The target is ferredoxin from Hymenobacter.

Target sequence: MFSRFPFFMLPRQQHVLNALASCATACDQCTTLGLASLPLQAHLRSFRLSRDCADLCRLAAAFLAREAEHTPHLLRECAELCRACADACTQFDTLQHRACTEACRRGEDACRTAFV

Starting minibinder sequence: GHEEERARLEAELAGIQAPLMALFDEILGLGEQLEEHKGEDNAPREARLAELKEQFAVLVPQLRAVKRKLAAL

Co-folded model of the target and the binder:
């Protein structure tokens, strides 16, 4: 008999946690550096989505780590937001936007496959 | 030791992050107001936005410096 979270699930959980952390970091760097230096009006949607994505990724990581009941629902919403954030960020060609896009694509994939 | 230094730096980080987040929210809110009031007299909103972006830009290097110190522990 194994507990609800036996040793066999730790590597998959850690993979998802790492993807969420990387995504949150990339989104925060994109908004922090971008907001200081880029035109607000042209980037408003990408900044809003990136901030929301970073917040949701951190919340999703917390839910996953403590096995919260609604974790599967939260990961599905997180995946949708990661996709929207990546789509918004691909419209701009800065290093931070490319890193954010890449991290959000990986975050989306990790969220969608967490319970496969 | 390193545990005490980490605690001090984490407190310093939190003290920078909170005002950064408040500024971010106000800046985005002003951005929405500018879109909503396009074509109107926005000089006061634009002046406030410039002030907030300047305050935000001052905090960014401070945040990065504390994060570098934490990474070095």
């Amino acid at each position: 008999m194994f507990s609800r979270f036996p040793f066999f699930m730790l590597p998959r959980q850690q993979h998802v946690l790492n993807a969420l952390a990387s995504c949150a970091t990339a989104c925060d760097q994109c908004t922090t550096l971008g907001l200081a230096s880029l035109p607000l009006q042209a980037h408003l949607r990408s900044f809003r989505l990136s901030r929301d994505c970073a917040d949701l990724c951190r919340l999703a990581a917390a839910f996953l780590a403590r096995e919260a009941e609604h974790t599967p629902h939260l990961l599905r919403e997180c995946a949708e937001l990661c996709r929207a954030c990546a789509d918004a960020c691909t419209q701009f060609d800065t290093l931070q936007h490319r890193a954010c896009t890449e991290a959000c694509r990986r975050g989306e994939d990790a969220c969608r496959t967490a319970f496969v | 030791g390193h545990e005490e230094e980490r605690a001090r730096l984490e407190a310093e980080l939190a003290g920078i992050q909170a005002p950064l987040m408040a500024l971010f929210d106000e800046i985005l809110g002003l951005g929405e107001q500018l879109e909503e009031h396009k074509g109107e007299d926005n000089a006061p909103r634009e002046a406030r936005l410039a002030e907030l972006k300047e305050q935000f830009a001052v905090l960014v290097p401070q945040l990065r410096a504390v994060k570098r110190k934490l990474a070095a522990l």

All structures and binding effects described here are predicted by computation, and none has been measured.

The first candidate, E32L, is predicted to bind about as well as the starting design. On the binder's first helix, Glu32 forms a salt bridge with target Arg48, whereas leucine packs against that arginine. Nonpolar contact may make up for the lost charge pair. Binder Val60 also loses contact with target Thr32. The starting sequence remains the working design.

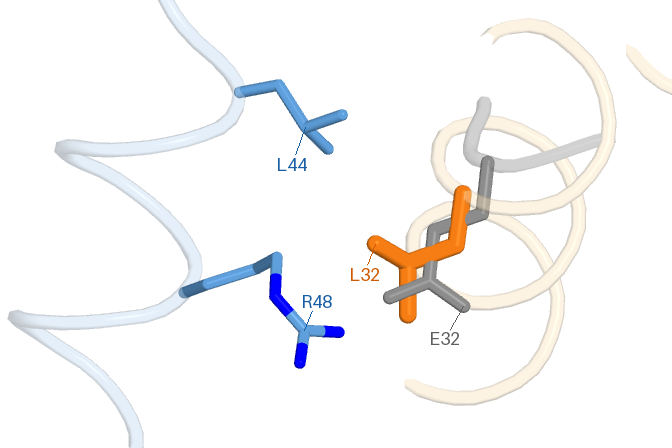
E32L is shown near target Leu44 and Arg48, with the old side chain in gray, the new one in orange and target residues in blue. The close-ups each come from a single predicted structure, whose polar contacts are dashed; only those that persist from model to model count as bonds in the text.

F24H+L28E+F56Y underperforms badly in silico. In the working design, Phe24 lies against target Thr31, Leu35, Phe47 and Arg51, binder Leu28 against target Phe47 and Arg48, and Phe56, on the binder's second helix, against target Thr32, Leu35 and Ala36. The candidate cannot be placed reliably on the target. Burying polar groups in this largely hydrophobic patch is probably costly, though no single edit can be blamed.

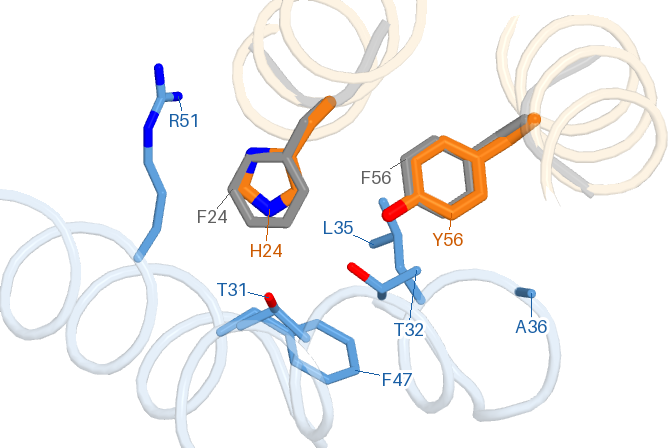
F24H and F56Y are laid onto the earlier design's pose, beside target Thr31, Thr32, Leu35, Ala36, Phe47 and Arg51.

For M21F+I27V+V60D, the predicted effect is negative. The original binder residues all touch the target: Met21 at target Arg51, Ile27 at target Leu35 and Leu40, and Val60 at target Thr32. Shortening one hydrophobic side chain and putting a charge in place of another could spoil that packing, but the candidate's modelled position is too uncertain to tell.

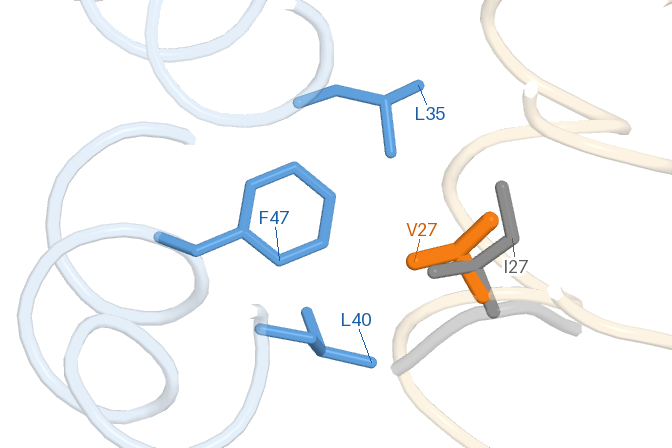
I27V is shown with target Leu35, Leu40 and Phe47.

L30I leaves predicted binding essentially unchanged. Neither side chain at this first-helix position keeps a steady contact with the target, which may explain why the swap matters little, although binder Leu34 gains packing against target Gln41. The edit is not kept.

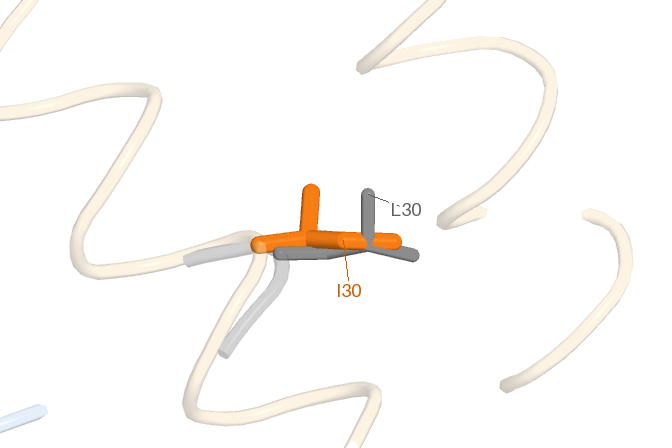
L30I is shown with no target residue close enough to draw.

With E32I, the predicted effect is neutral, and the working design stands. Like leucine, isoleucine trades the salt bridge to target Arg48 for packing, and binder Val60 again leaves target Thr32. An arginine offers both a charged tip and a hydrocarbon stem, and either kind of contact seems to serve here.

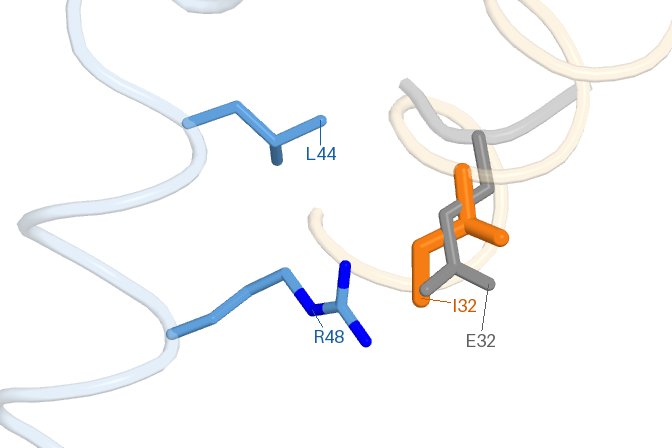
E32I appears beside target Leu44 and Arg48.

M21R outperforms the working design in silico. On the binder's first helix, Met21 only packs against target Arg51. Arginine keeps that packing and adds a salt bridge to target Asp55. It also brings positive charge near target Arg51 and Arg58, but the new pairing apparently outweighs the repulsion. M21R is carried forward.

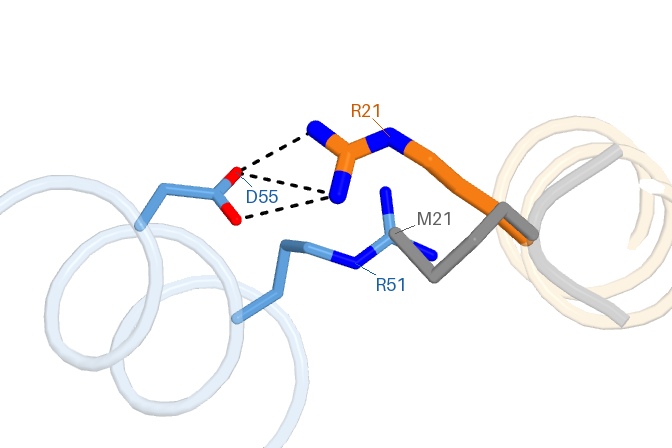
M21R is shown with target Arg51 and Asp55.

F56W is predicted to bind better and joins the working design. Tryptophan preserves the second helix's packing against target Thr32, Leu35 and Ala36, and adds a hydrogen bond to the backbone of Thr32. Its ring NH, a donor that phenylalanine lacks, is a plausible source of the gain. Elsewhere, binder Leu28 picks up target Leu40, while binder Phe24 loses target Leu35.

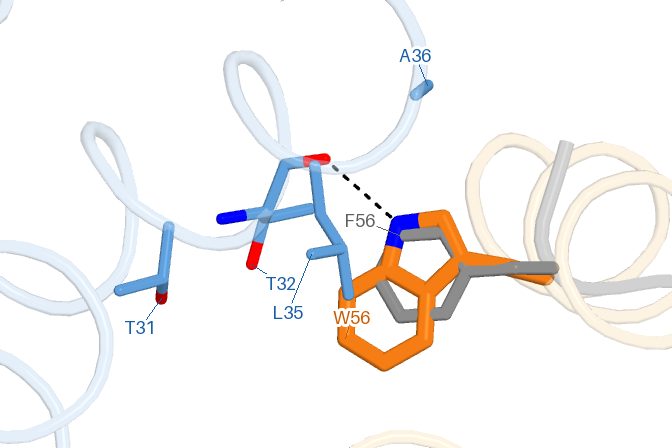
F56W sits among target Thr31, Thr32, Leu35 and Ala36.

R21W+I27W+E32D has a strongly negative predicted effect. No dependable arrangement of the complex emerges, so only the old contacts offer clues. Binder Trp21 cannot form the salt bridge to target Asp55, binder Trp27 may crowd target Leu35 and Leu40, and the shorter binder Asp32 may struggle to reach target Arg48. Their separate costs are unknown.

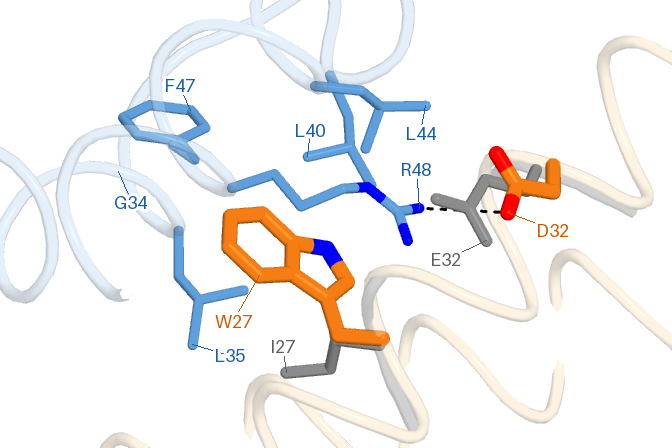
I27W and E32D are shown with target Leu35, Leu40, Leu44, Phe47 and Arg48.

L28R is predicted to bind far worse. Binder Leu28 now nestles against target Leu40, Leu44 and Arg48, and with arginine in its place the binder has no convincing position on the target. A charge is probably hard to bury at this site, a reading that also fits the earlier candidate containing L28E.

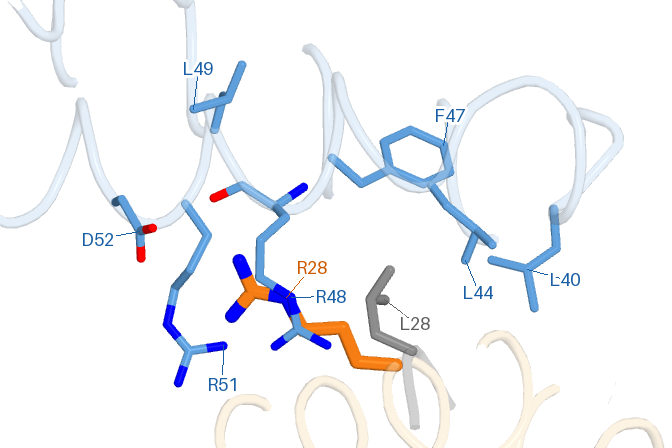
L28R is laid onto the earlier design's pose, near target Leu40, Leu44, Phe47, Arg48 and Arg51.

D25S underperforms by a wide margin in silico. Asp25, on the binder's first helix, forms a salt bridge with target Arg51, while the short, neutral serine makes no lasting contact. Binder Arg21 also stops packing against that arginine, and binder Leu28 loses target Leu40. New contacts from binder Phe24, Leu34 and Lys53 do not compensate. The aspartate may both position target Arg51 and offset the positive charge gathered around it.

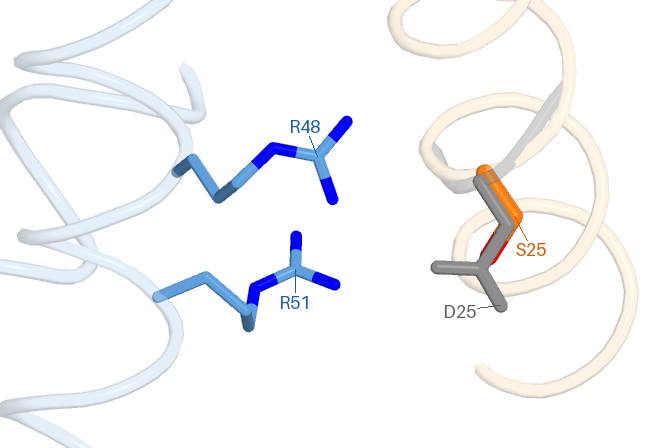
D25S is shown facing target Arg48 and Arg51.

The predicted effect of A57R is positive, and the edit is kept. Ala57, on the binder's second helix, has no consistent contact with the target, but the longer arginine reaches target Ala36. Binder Lys53 now packs there too, although binder Leu28 loses target Leu40. The benefit likely comes from covering more of the surface around that alanine.

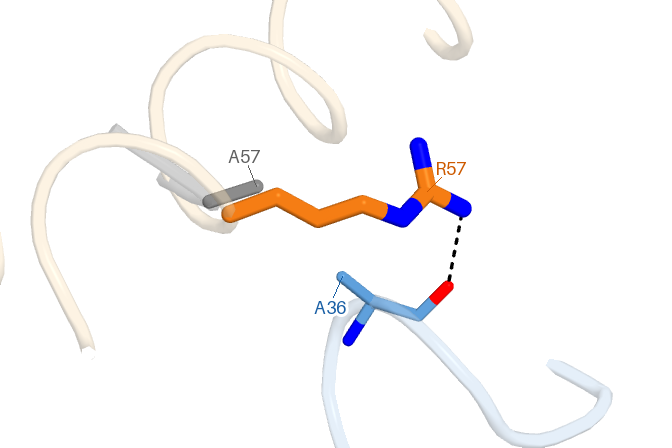
A57R appears next to target Ala36.

L63Q is predicted to bind worse. Both leucine and glutamine only graze target Thr32, so direct contacts explain little, though the backbone of binder Gly31 loses a hydrogen bond to target Gln41. A polar residue at this second-helix position might disturb the binder's own packing.

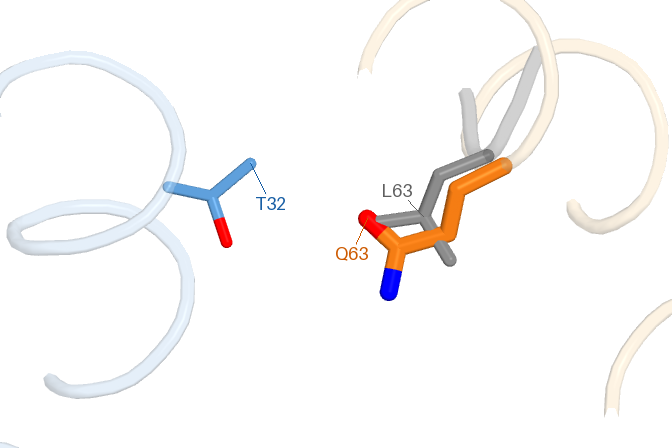
L63Q is shown with target Thr32.

F24Y underperforms the working design in silico. Tyrosine retains packing against target Thr31 and Arg51 and hydrogen-bonds to the backbone of target Phe47, but lacks phenylalanine's packing against target Leu35 and Phe47. Binder Arg21 loses its packing on target Arg51, and binder Gly31 its bond to target Gln41. Accommodating the hydroxyl seems to cost more than its hydrogen bond returns.

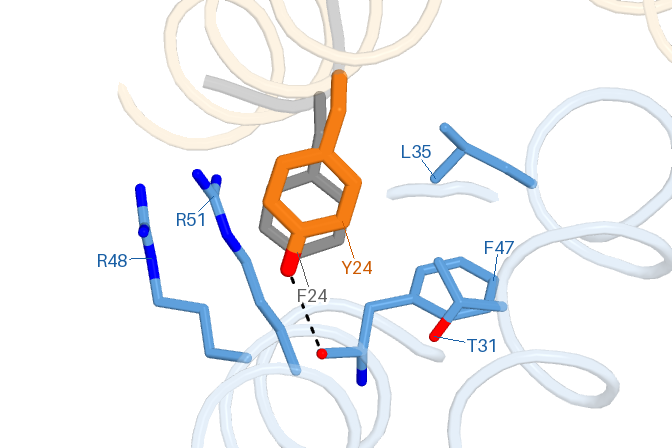
F24Y is surrounded by target Thr31, Leu35, Phe47, Arg48 and Arg51.

L28I performs on a par with the working design in silico and is not adopted. At this stage binder Leu28 rests against target Leu44, while isoleucine touches target Leu44, Phe47 and Arg48. The site appears to accept either aliphatic shape, and extra contacts need not improve predicted binding.

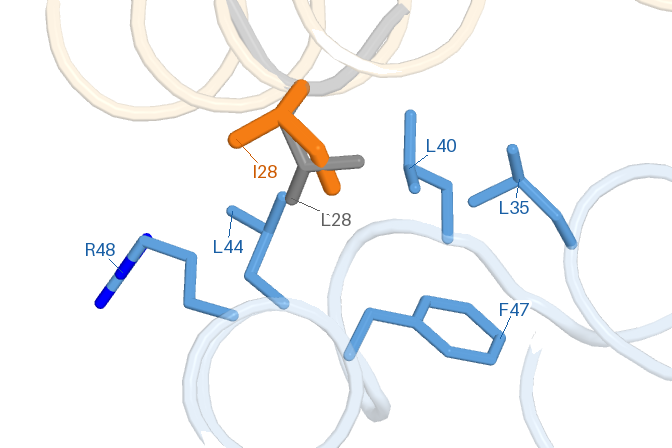
L28I is shown with target Leu35, Leu40, Leu44, Phe47 and Arg48.

L34I+L49V+R64F is predicted to bind better, and all three edits enter the working design. Binder Ile34 packs against target Gln41, which leucine only brushes, and binder Val49 maintains the contact with target Leu40. Binder Phe64 covers target Thr32 as well as the Leu33 that arginine touches. Binder Leu28 regains target Leu40, and binder Lys53 trades packing on target Ala36 for a hydrogen bond to the backbone of target Leu38, while binder Glu35 stops packing on target Gln41. Better nonpolar contact at the ends of the interface may explain the gain, but the credit belongs to the set.

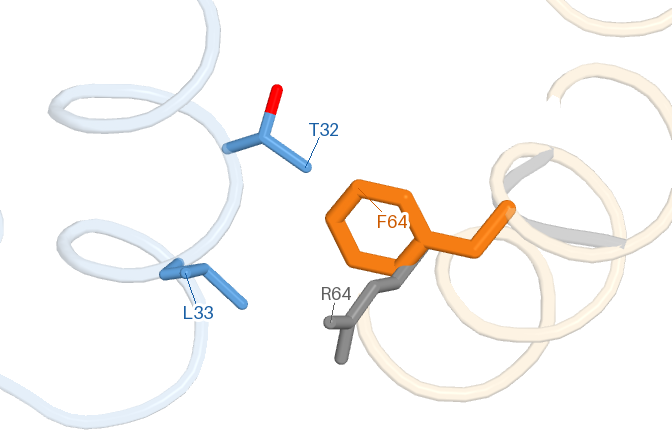
R64F lies beside target Thr32 and Leu33.

For K53N+V60T+F64K, all on the second helix, the predicted effect is sharply negative. Binder Asn53 loses lysine's hydrogen bond to the loop backbone at target Leu38 and only skims target Leu35. Binder Thr60 still meets target Thr32, but binder Lys64 gives up the ring's contacts with target Thr32 and Leu33. Binder Arg57 also leaves target Ala36. Together, the edits probably loosen this helix at several points.

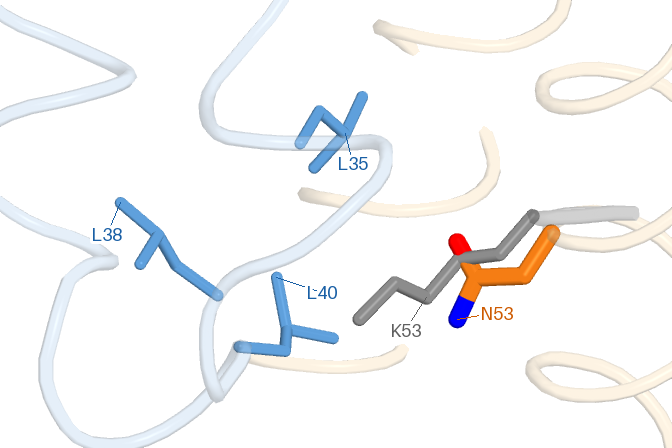
K53N is shown with target Leu35, Leu38 and Leu40.

The best design overall carries M21R+L34I+L49V+F56W+A57R+R64F. It is predicted to bind far better than the start, and its interface is modelled with confidence.

Final sequence: GHEEERARLEAELAGIQAPLRALFDEILGLGEQIEEHKGEDNAPREARVAELKEQWRVLVPQLFAVKRKLAAL

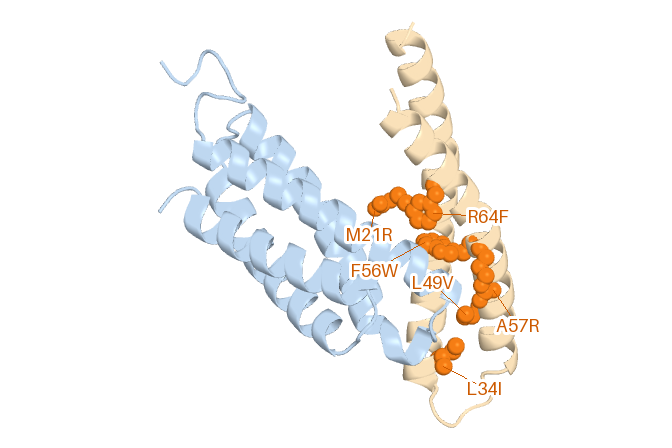
The whole final complex shows the target in pale blue and the binder in pale orange, with side chains that differ from the start as orange spheres.

Against this target, the predictions favor a hydrophobic center with well-placed charges beside it. On the binder's first helix, that means Phe24 against target Thr31, Phe47 and Arg51, Ile27 against target Leu35 and Leu40, and leucine or isoleucine at position 28 near target Leu44. Binder Asp25 pairs with target Arg51, and binder Arg21 with target Asp55. Binder position 32 is more forgiving, accepting glutamate, leucine or isoleucine against target Arg48.

On the binder's second helix, they favor Trp56, which combines packing with a hydrogen bond to the backbone of target Thr32, and Arg57, which in the final model both packs on target Ala36 and bonds to its backbone. Support for binder Lys53 reaching the target loop, and for nonpolar side chains at binder positions 27, 34, 49, 60 and 64, rests on contacts and combined edits, so it is less certain.

The predictions argue against a charge at binder position 28, losing the acid at 25, adding a ring hydroxyl at 24, or replacing Leu63 with glutamine. New polar contacts fare best when the side chain also keeps the packing already in place.